A nanobody against leucine–tRNA ligase

The target is leucine–tRNA ligase from an Oscillospiraceae bacterium, the enzyme that attaches leucine to its tRNA. The sequence used may cover just one domain.

Target sequence: MTGKMACQNDWPSFDETKTAAATVEMAVQVGGKLKGTVILPADCDEETVKSAALKVEKVQKAAEGMQIVKTIYIKNRLINLIVKPQ

Starting nanobody, 123 residues: QVQLQESGGGLVQPGGSLRLSCAASGDISSDATVGWYRQAPGHQRELVAVKADADTTAYTESVKGRFTISRDNARKMVYLQMNSLKPEDTAVYYCNALQRGRGPLRGRFEEYWGQGTQVTVSS

Predicted starting complex, target first:
Amino acid sequence: MTGKMACQNDWPSFDETKTAAATVEMAVQVGGKLKGTVILPADCDEETVKSAALKVEKVQKAAEGMQIVKTIYIKNRLINLIVKPQ
Amino acid sequence: QVQLQESGGGLVQPGGSLRLSCAASGDISSDATVGWYRQAPGHQRELVAVKADADTTAYTESVKGRFTISRDNARKMVYLQMNSLKPEDTAVYYCNALQRGRGPLRGRFEEYWGQGTQVTVSS
Repeated sequence: MTGKMACQNDWPSFDETKTAAATVEMAVQVGGKLKGTVILPADCDEETVKSAALKVEKVQKAAEGMQIVKTIYIKNRLINLIVKPQ
Repeated sequence: QVQLQESGGGLVQPGGSLRLSCAASGDISSDATVGWYRQAPGHQRELVAVKADADTTAYTESVKGRFTISRDNARKMVYLQMNSLKPEDTAVYYCNALQRGRGPLRGRFEEYWGQGTQVTVSS
């Protein structure tokens, strides 16, 4: 069941195919506006990507004083954090 | 570069339909992520619909079942079919495209916006 992977939902066969895990650069939006990017292993689940996105400085600034009410995630492409004032 | 131009907005009665079009020009990639956003007076701009490929679309909850985003890569067009329109759908609608840059901006995302088209739903 285990495979070595950085992502939460690793599959047993992940180890295969790569001399290193394939990575992708994903766009991070807040309210639909691009605020930065994250580079993570391919096929990460939404929660892993959301956690990484929240560490981006411009994302933190854009979300300051805001509540994330919805996350729109398109695997390997983008994550959009929909926010409203707290 | 990419330029986006929206059209198809206007005044419509509640329950009516409109089809918004977004013409893209320049070096838009066929795998660009495209979308529609809207902003009503006194509100923040919000996502309406986004499409990365045939199986990857998302809609804001208030428009699910009523709005459909589609794309014609050959014609470089993005569409938003809006059915069963309500007064709360009144807003300026913006076309958006997000793609990876080329040339000097290789490896960075580029984001493009149109100038917007007004949709007014009122009796």

Numbering runs sequentially along each chain, without an antibody scheme. The target site lies mostly on strands, with E25, A27, Q29, L34 and T37 in one stretch and I72, I74, R77, L78 and N80 in another, plus a loop at G31 and G32. All structures and binding effects here are computed, and none is measured. Mutations are always in the binder, and each round is built on and compared with the best design so far.

Round 1 makes L98V/F109R in CDR3, where L98 rests on target L34 and F109 covers target E25, M26, A27 and T37. All told, the variant is predicted to bind more weakly. It has no reliable pose. Shortening one nonpolar side chain and charging another may weaken the packing, though their effects cannot be separated.

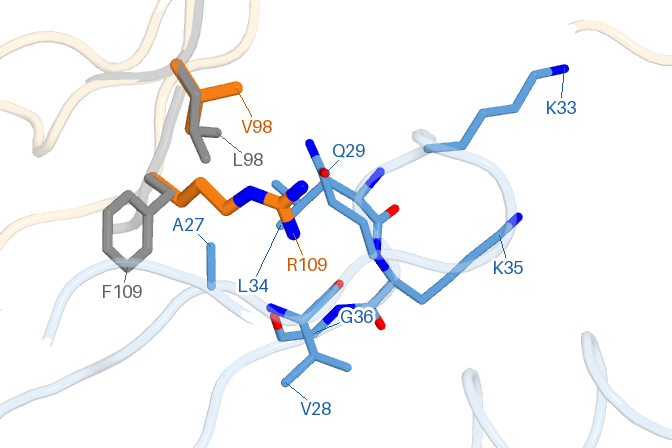
L98V/F109R overlaid on the earlier pose near target A27, Q29 and L34, with old side chains gray, new ones orange and target residues blue. The close-ups each come from a single predicted structure, whose polar contacts are dashed; the discussion ignores those that don't recur across predictions.

Round 2 tries L98F/G107E, changing the leucine on target L34 and a CDR3 glycine that grazes target E25. With these applied, predicted binding goes down. The binder cannot be placed with confidence. The ring may be too bulky, or the new glutamate may repel target E25.

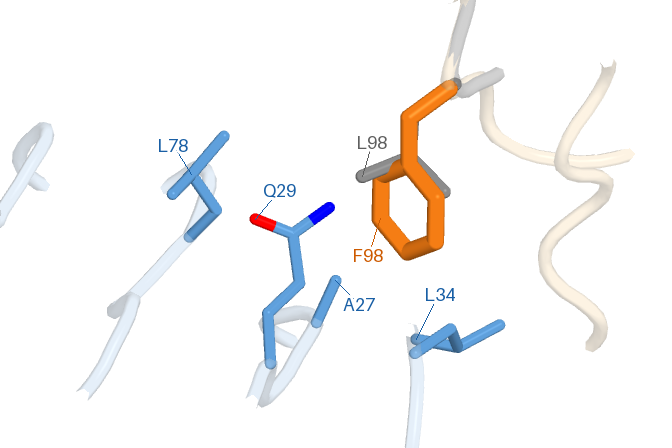
L98F overlaid on the earlier pose near target A27, Q29, L34 and L78.

Round 3 is D31T/R100Q. D31 in CDR1 has a backbone hydrogen bond to target R77, while R100 in CDR3 lies against target E25, forming a salt bridge and a hydrogen bond to its backbone. Following the change, the modelled complex is less stable. Its arrangement is uncertain. Glutamine cannot form the salt bridge, a plausible cause, though D31T may contribute.

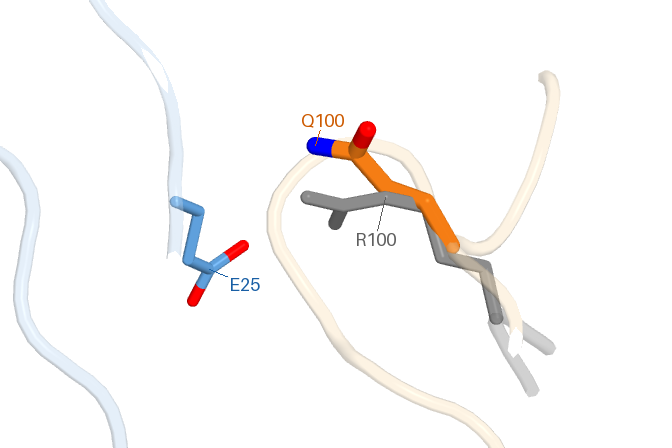
R100Q beside target E25.

Round 4 uses L98V/F109K, again replacing the leucine on target L34 and the ring over target E25 to A27 and T37. Looking at this pair, the predicted binding verdict is unfavorable. No dependable pose emerges. A positive charge at 109 may suit the patch poorly despite the nearby acid, but L98V, shared with round 1, could explain both results.

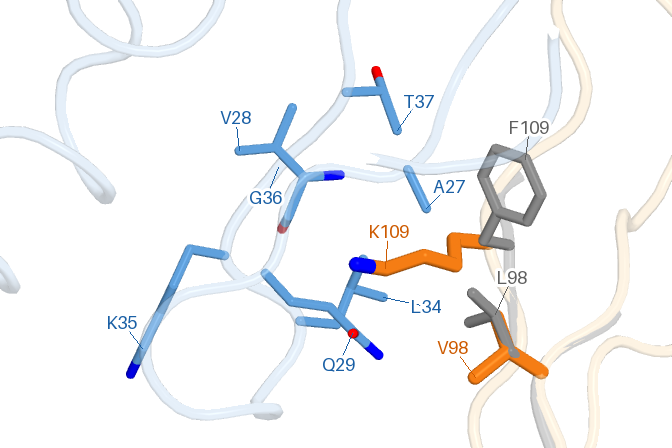
L98V/F109K overlaid on the earlier pose near target A27, L34 and T37.

Round 5 makes D31P, at the residue whose backbone bonds to target R77. The variant is expected to bind about as well as before, and the starting design stays. Proline only brushes target R77, which suggests that neither the hydrogen bond nor the acidic side chain is essential.

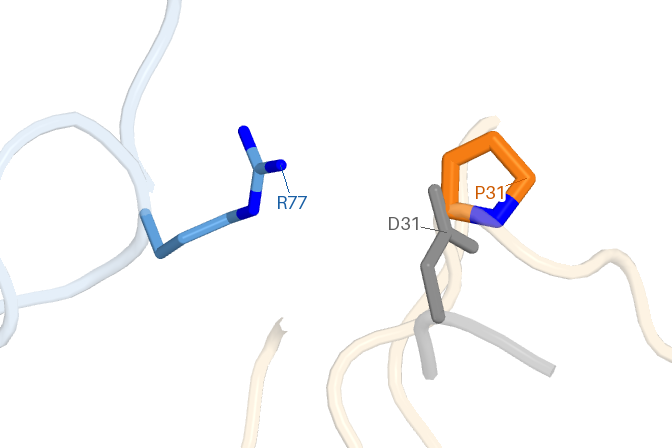
D31P beside target R77.

Round 6 tries A58W in CDR2, where alanine just reaches target I72. With this mutation, predicted binding stays roughly flat, and it is not kept. Tryptophan lies against target I72 and I74, and binder T33 and A52 gain hydrogen bonds to target R77. Binder T56 loses target I74, however, so gains and losses may cancel.

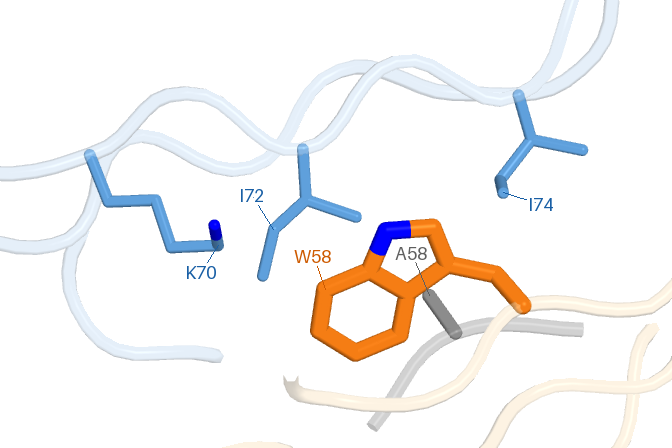
A58W with target K70, I72 and I74.

Round 7 is L98G/E111R. L98 touches target L34, and E111 in CDR3 hydrogen bonds to target Q29 and the backbone of target L34. After these mutations, the complex is predicted to be less stable. The binder has no well-defined position. Either removing the leucine side chain or reversing the charge at 111 could be responsible.

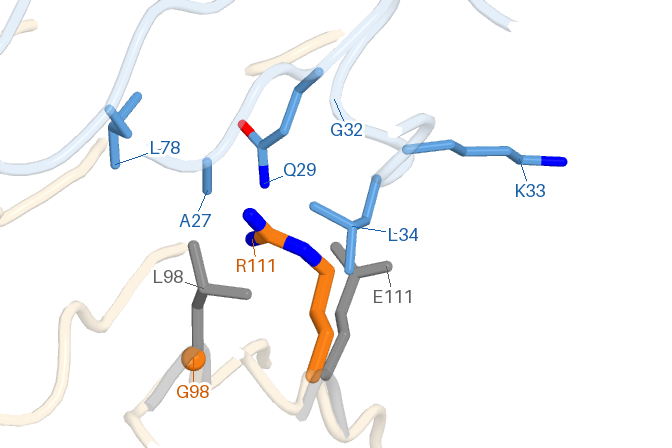
L98G/E111R overlaid on the earlier pose near target Q29, K33 and L34.

Round 8 makes L98I/F109M, changing the leucine against target L34 and the phenylalanine across target E25, M26, A27 and T37. The computed verdict on binding is strongly favorable, and this becomes the best design so far. I98 now sits on target A27, and M109 on target E25 and T37. Binder T33 gains a hydrogen bond to target R77, and framework Y37 and L47 settle against target Q29 and N80 respectively. Binder R100 loses its packing on target E25 but keeps the salt bridge. Reshaping both side chains while keeping them nonpolar may seat the whole binder better, though neither can be credited alone.

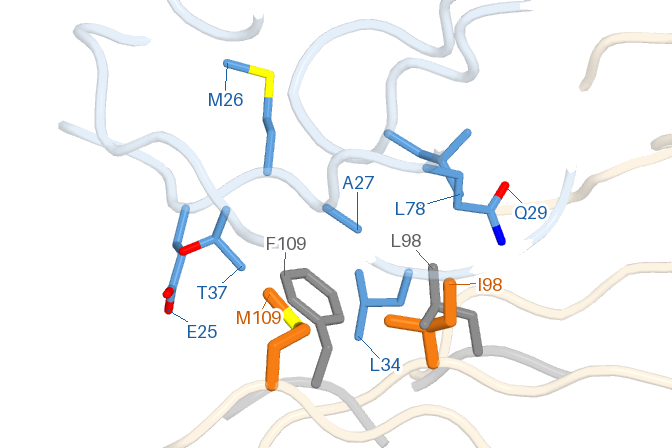
L98I/F109M with target E25, A27, L34 and T37.

Round 9 tries G107Q/E110D, at CDR3 residues that lightly touch target E25 and L34 respectively. Overall, the variant is predicted to bind far more weakly. Its pose is unreliable. Such slight contacts do not explain the loss, but the loop may need glycine's flexibility, also removed in round 2.

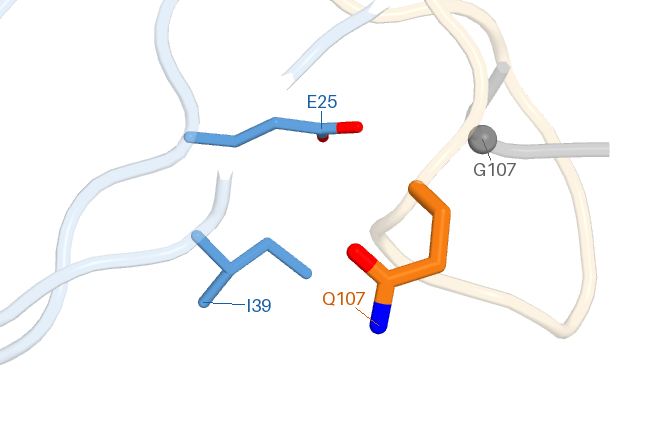
G107Q overlaid on the earlier pose near target E25 and I39.

Round 10 is A52E/A58I in CDR2, where A52 rests on target R77 and A58 now touches target I74. If these are applied, binding is expected to go down. The binder adopts a different pose, with E52 against target K33 and L34 and bonded to the latter's backbone, and I58 on target L34, G36 and T37. The larger side chains may not fit the original arrangement.

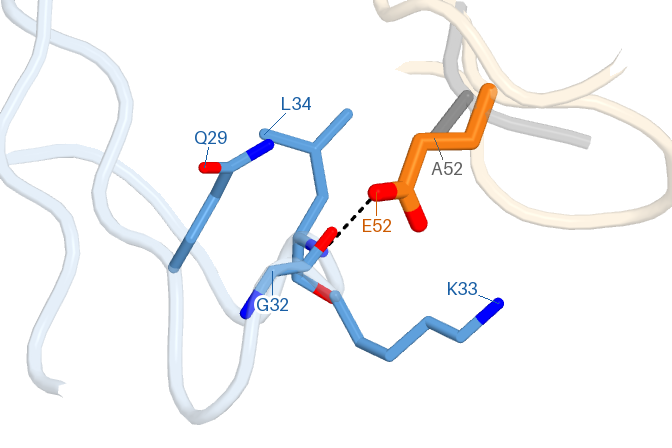
A52E near target Q29, G32, K33 and L34, with the earlier binder overlaid on the variant's pose.

Round 11 makes R100S alone, replacing the arginine paired with target E25. Following R100S, the modelled complex is much less stable. No trustworthy pose remains. Serine is short and uncharged, so this result, like round 3, points to the salt bridge as an anchor.

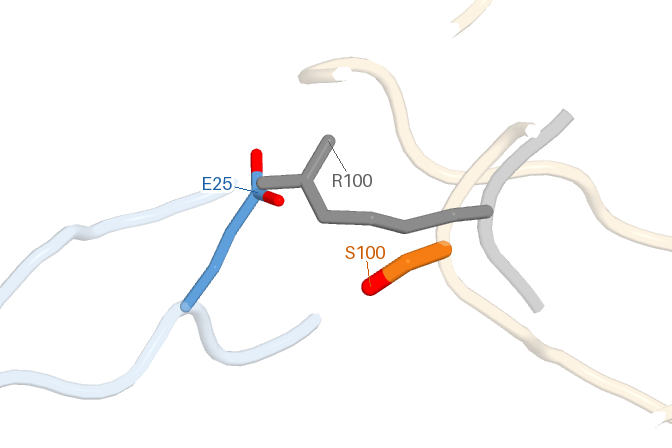
R100S beside target E25.

Round 12 tests A52E by itself, at the alanine against target R77. Here the predicted binding verdict is strongly unfavorable. The binder's placement becomes uncertain. Glutamate might seem a natural partner for arginine, but the position probably lacks room for it, which also fits round 10.

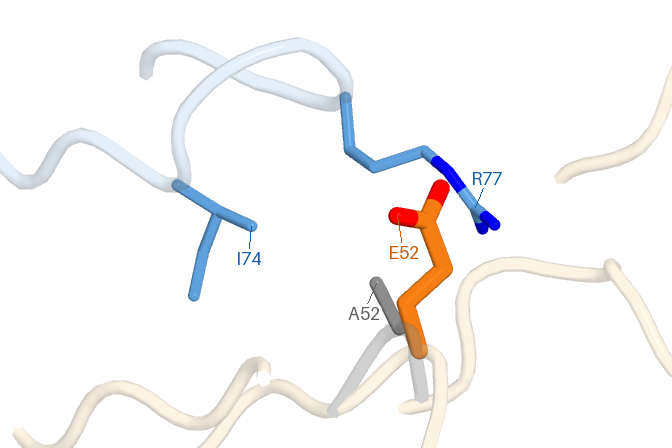
A52E overlaid on the earlier pose near target I74 and R77.

Round 13 tries T33I in CDR1, where threonine hydrogen bonds to target R77. All told, the variant is predicted to bind more strongly, and it becomes the best design so far. Isoleucine gives up that bond and packs against target R77 and L78. In the framework, binder R45 gains a backbone-to-backbone hydrogen bond with target G32, which binder W113 also now touches. Covering the leucine and the arginine's carbon chain seems worth more than the polar contact.

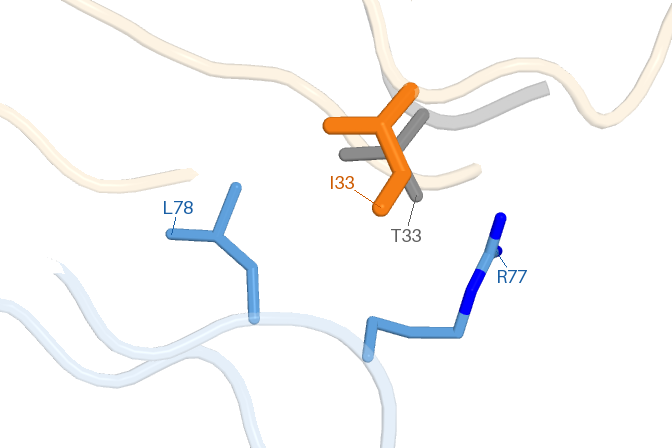
T33I with target R77 and L78.

Round 14 is I33V/E111L. I33 lies on target R77 and L78, while E111 bonds to target Q29 and both bonds to and rests on target L34. With this pair, predicted binding falls sharply. There is no convincing pose. Valine may fill its space less well, and leucine cannot make glutamate's side-chain hydrogen bonds, but neither effect is isolated.

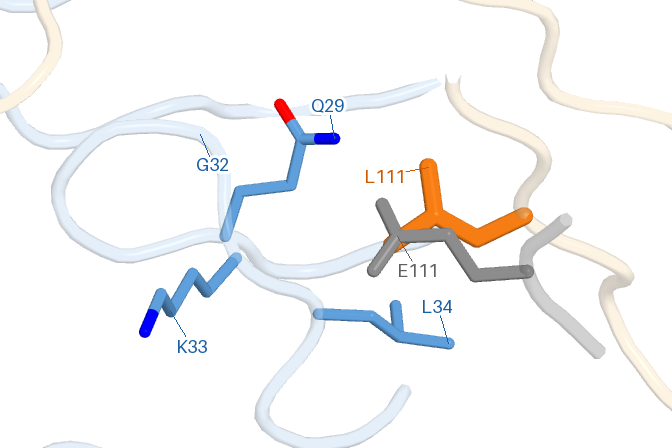
E111L with target Q29, G32, K33 and L34.

Round 15 makes A52Y/A58S. A52 touches target R77 and has a backbone hydrogen bond with it, and A58 touches target I74. Afterward, the complex is expected to be far less stable. The binder finds no clear position. Crowding at 52 would agree with the glutamate results, though a polar serine beside target I74 may also cost something.

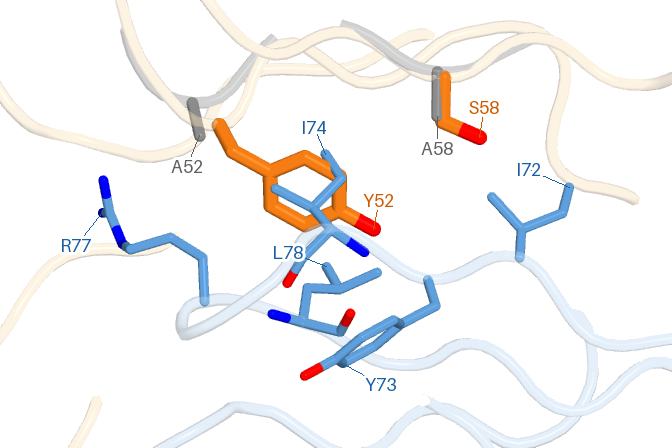
A52Y/A58S overlaid on the earlier pose near target I72, I74 and R77.

Round 16 tries M109T, replacing the methionine on target E25 and T37. Looking at M109T, the computed verdict on binding is heavily unfavorable. The pose is no longer dependable. Threonine is shorter and more polar, and with the earlier variants this suggests that 109 needs a long, nonpolar side chain.

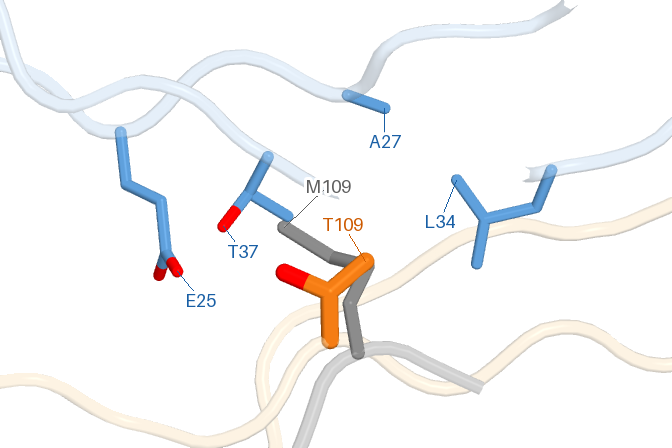
M109T with target E25, A27, L34 and T37.

Round 17 is I33L/V50M, changing the isoleucine on target R77 and L78 and a CDR2 valine on target I74. The variant is predicted to bind much more weakly. L33 keeps both partners, M50 touches target I74 and L78, and binder E111 reaches target K33. The framework, however, loses the packing of Y37 on target Q29 and L47 on target N80, along with the bond from R45 to target G32. The new shapes may prop the framework away from the target.

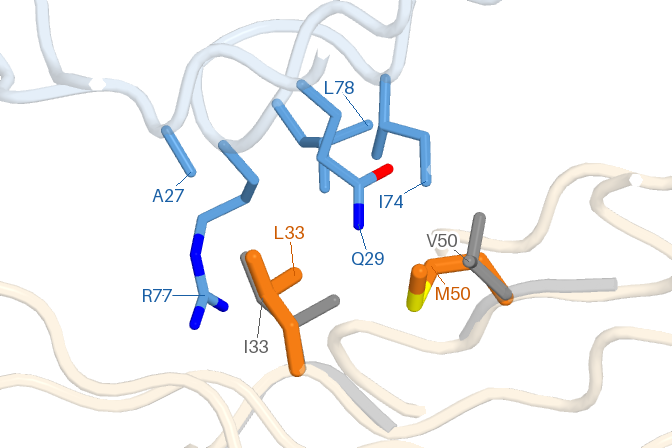
I33L/V50M with target I74, R77 and L78.

Round 18 makes I33A/T56I, at the isoleucine covering target R77 and L78 and a CDR2 threonine against target I74. If both are applied, modelled binding drops steeply. No pose can be trusted. Alanine probably leaves a gap over target L78, while the share of T56I is unknown.

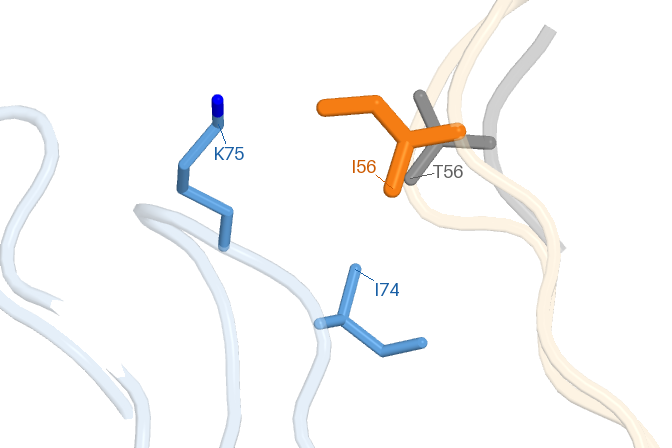
T56I with target I74 and K75.

Round 19 tries D31Q/E111S. D31 has its backbone bond to target R77, and E111 touches target L34 and bonds to its backbone and to target Q29. Following these mutations, the complex is predicted to be more stable, and both are kept. Q31 retains the backbone bond, and S111 stays against target L34 without glutamate's hydrogen bonds. Those bonds therefore appear dispensable, so their loss alone is unlikely to explain rounds 7 and 14. The contacts do not explain the gain or show which mutation provides it.

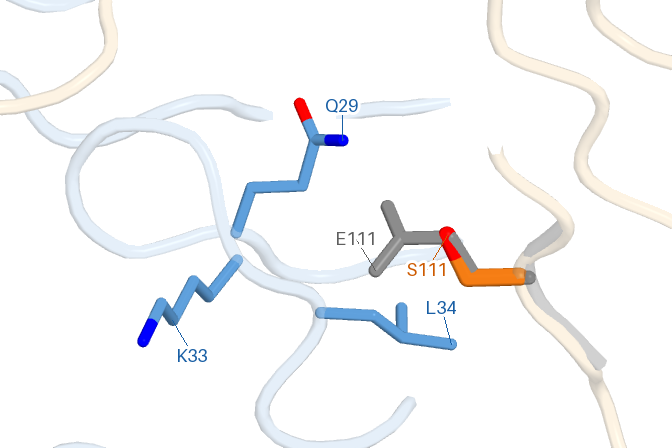
E111S with target Q29, K33 and L34.

The best design overall carries D31Q/T33I/L98I/M109 in place of F109/E111S, that is, the mutations from rounds 8, 13 and 19. It is predicted to bind far more strongly than the start, with a confidently modelled interface.

Final sequence: QVQLQESGGGLVQPGGSLRLSCAASGDISSQAIVGWYRQAPGHQRELVAVKADADTTAYTESVKGRFTISRDNARKMVYLQMNSLKPEDTAVYYCNAIQRGRGPLRGRMESYWGQGTQVTVSS

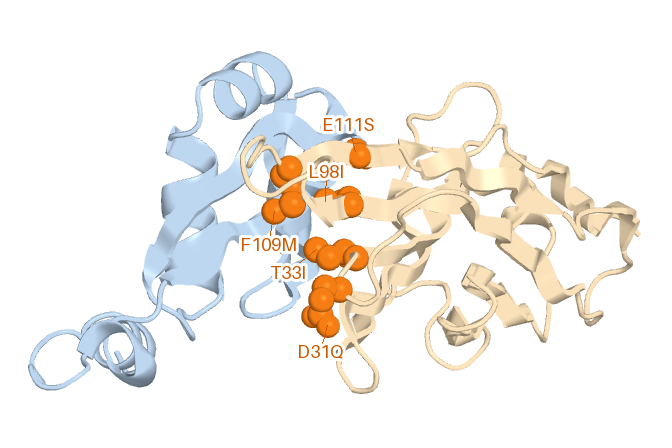
The whole final complex, with the target pale blue, the binder pale orange and side chains that differ from the start as orange spheres.

The predictions favor a binder with closely fitted nonpolar side chains and one anchoring salt bridge. Single mutations give the clearest guidance: arginine at 100 to pair with target E25, isoleucine at 33 over target R77 and L78, a small alanine at 52 against target R77, and a long nonpolar residue such as methionine at 109 on target E25 and T37. Isoleucine at 98, on target A27, is favored together with that methionine.

Binder V50, T56 and A58 surround target I74, and framework Y37, R45 and L47 add contacts with target Q29, G32, I72 and N80 that seem worth preserving. Positions 31 and 111 need not be acidic, and 58 can take a large ring without predicted benefit. The predictions argue against removing the charge at 100, enlarging 52, or making 109 short and polar. Paired mutations also suggest, less firmly, avoiding shorter side chains at 33 and 98, a charge at 109, a large residue at 111, or replacement of the glycine at 107.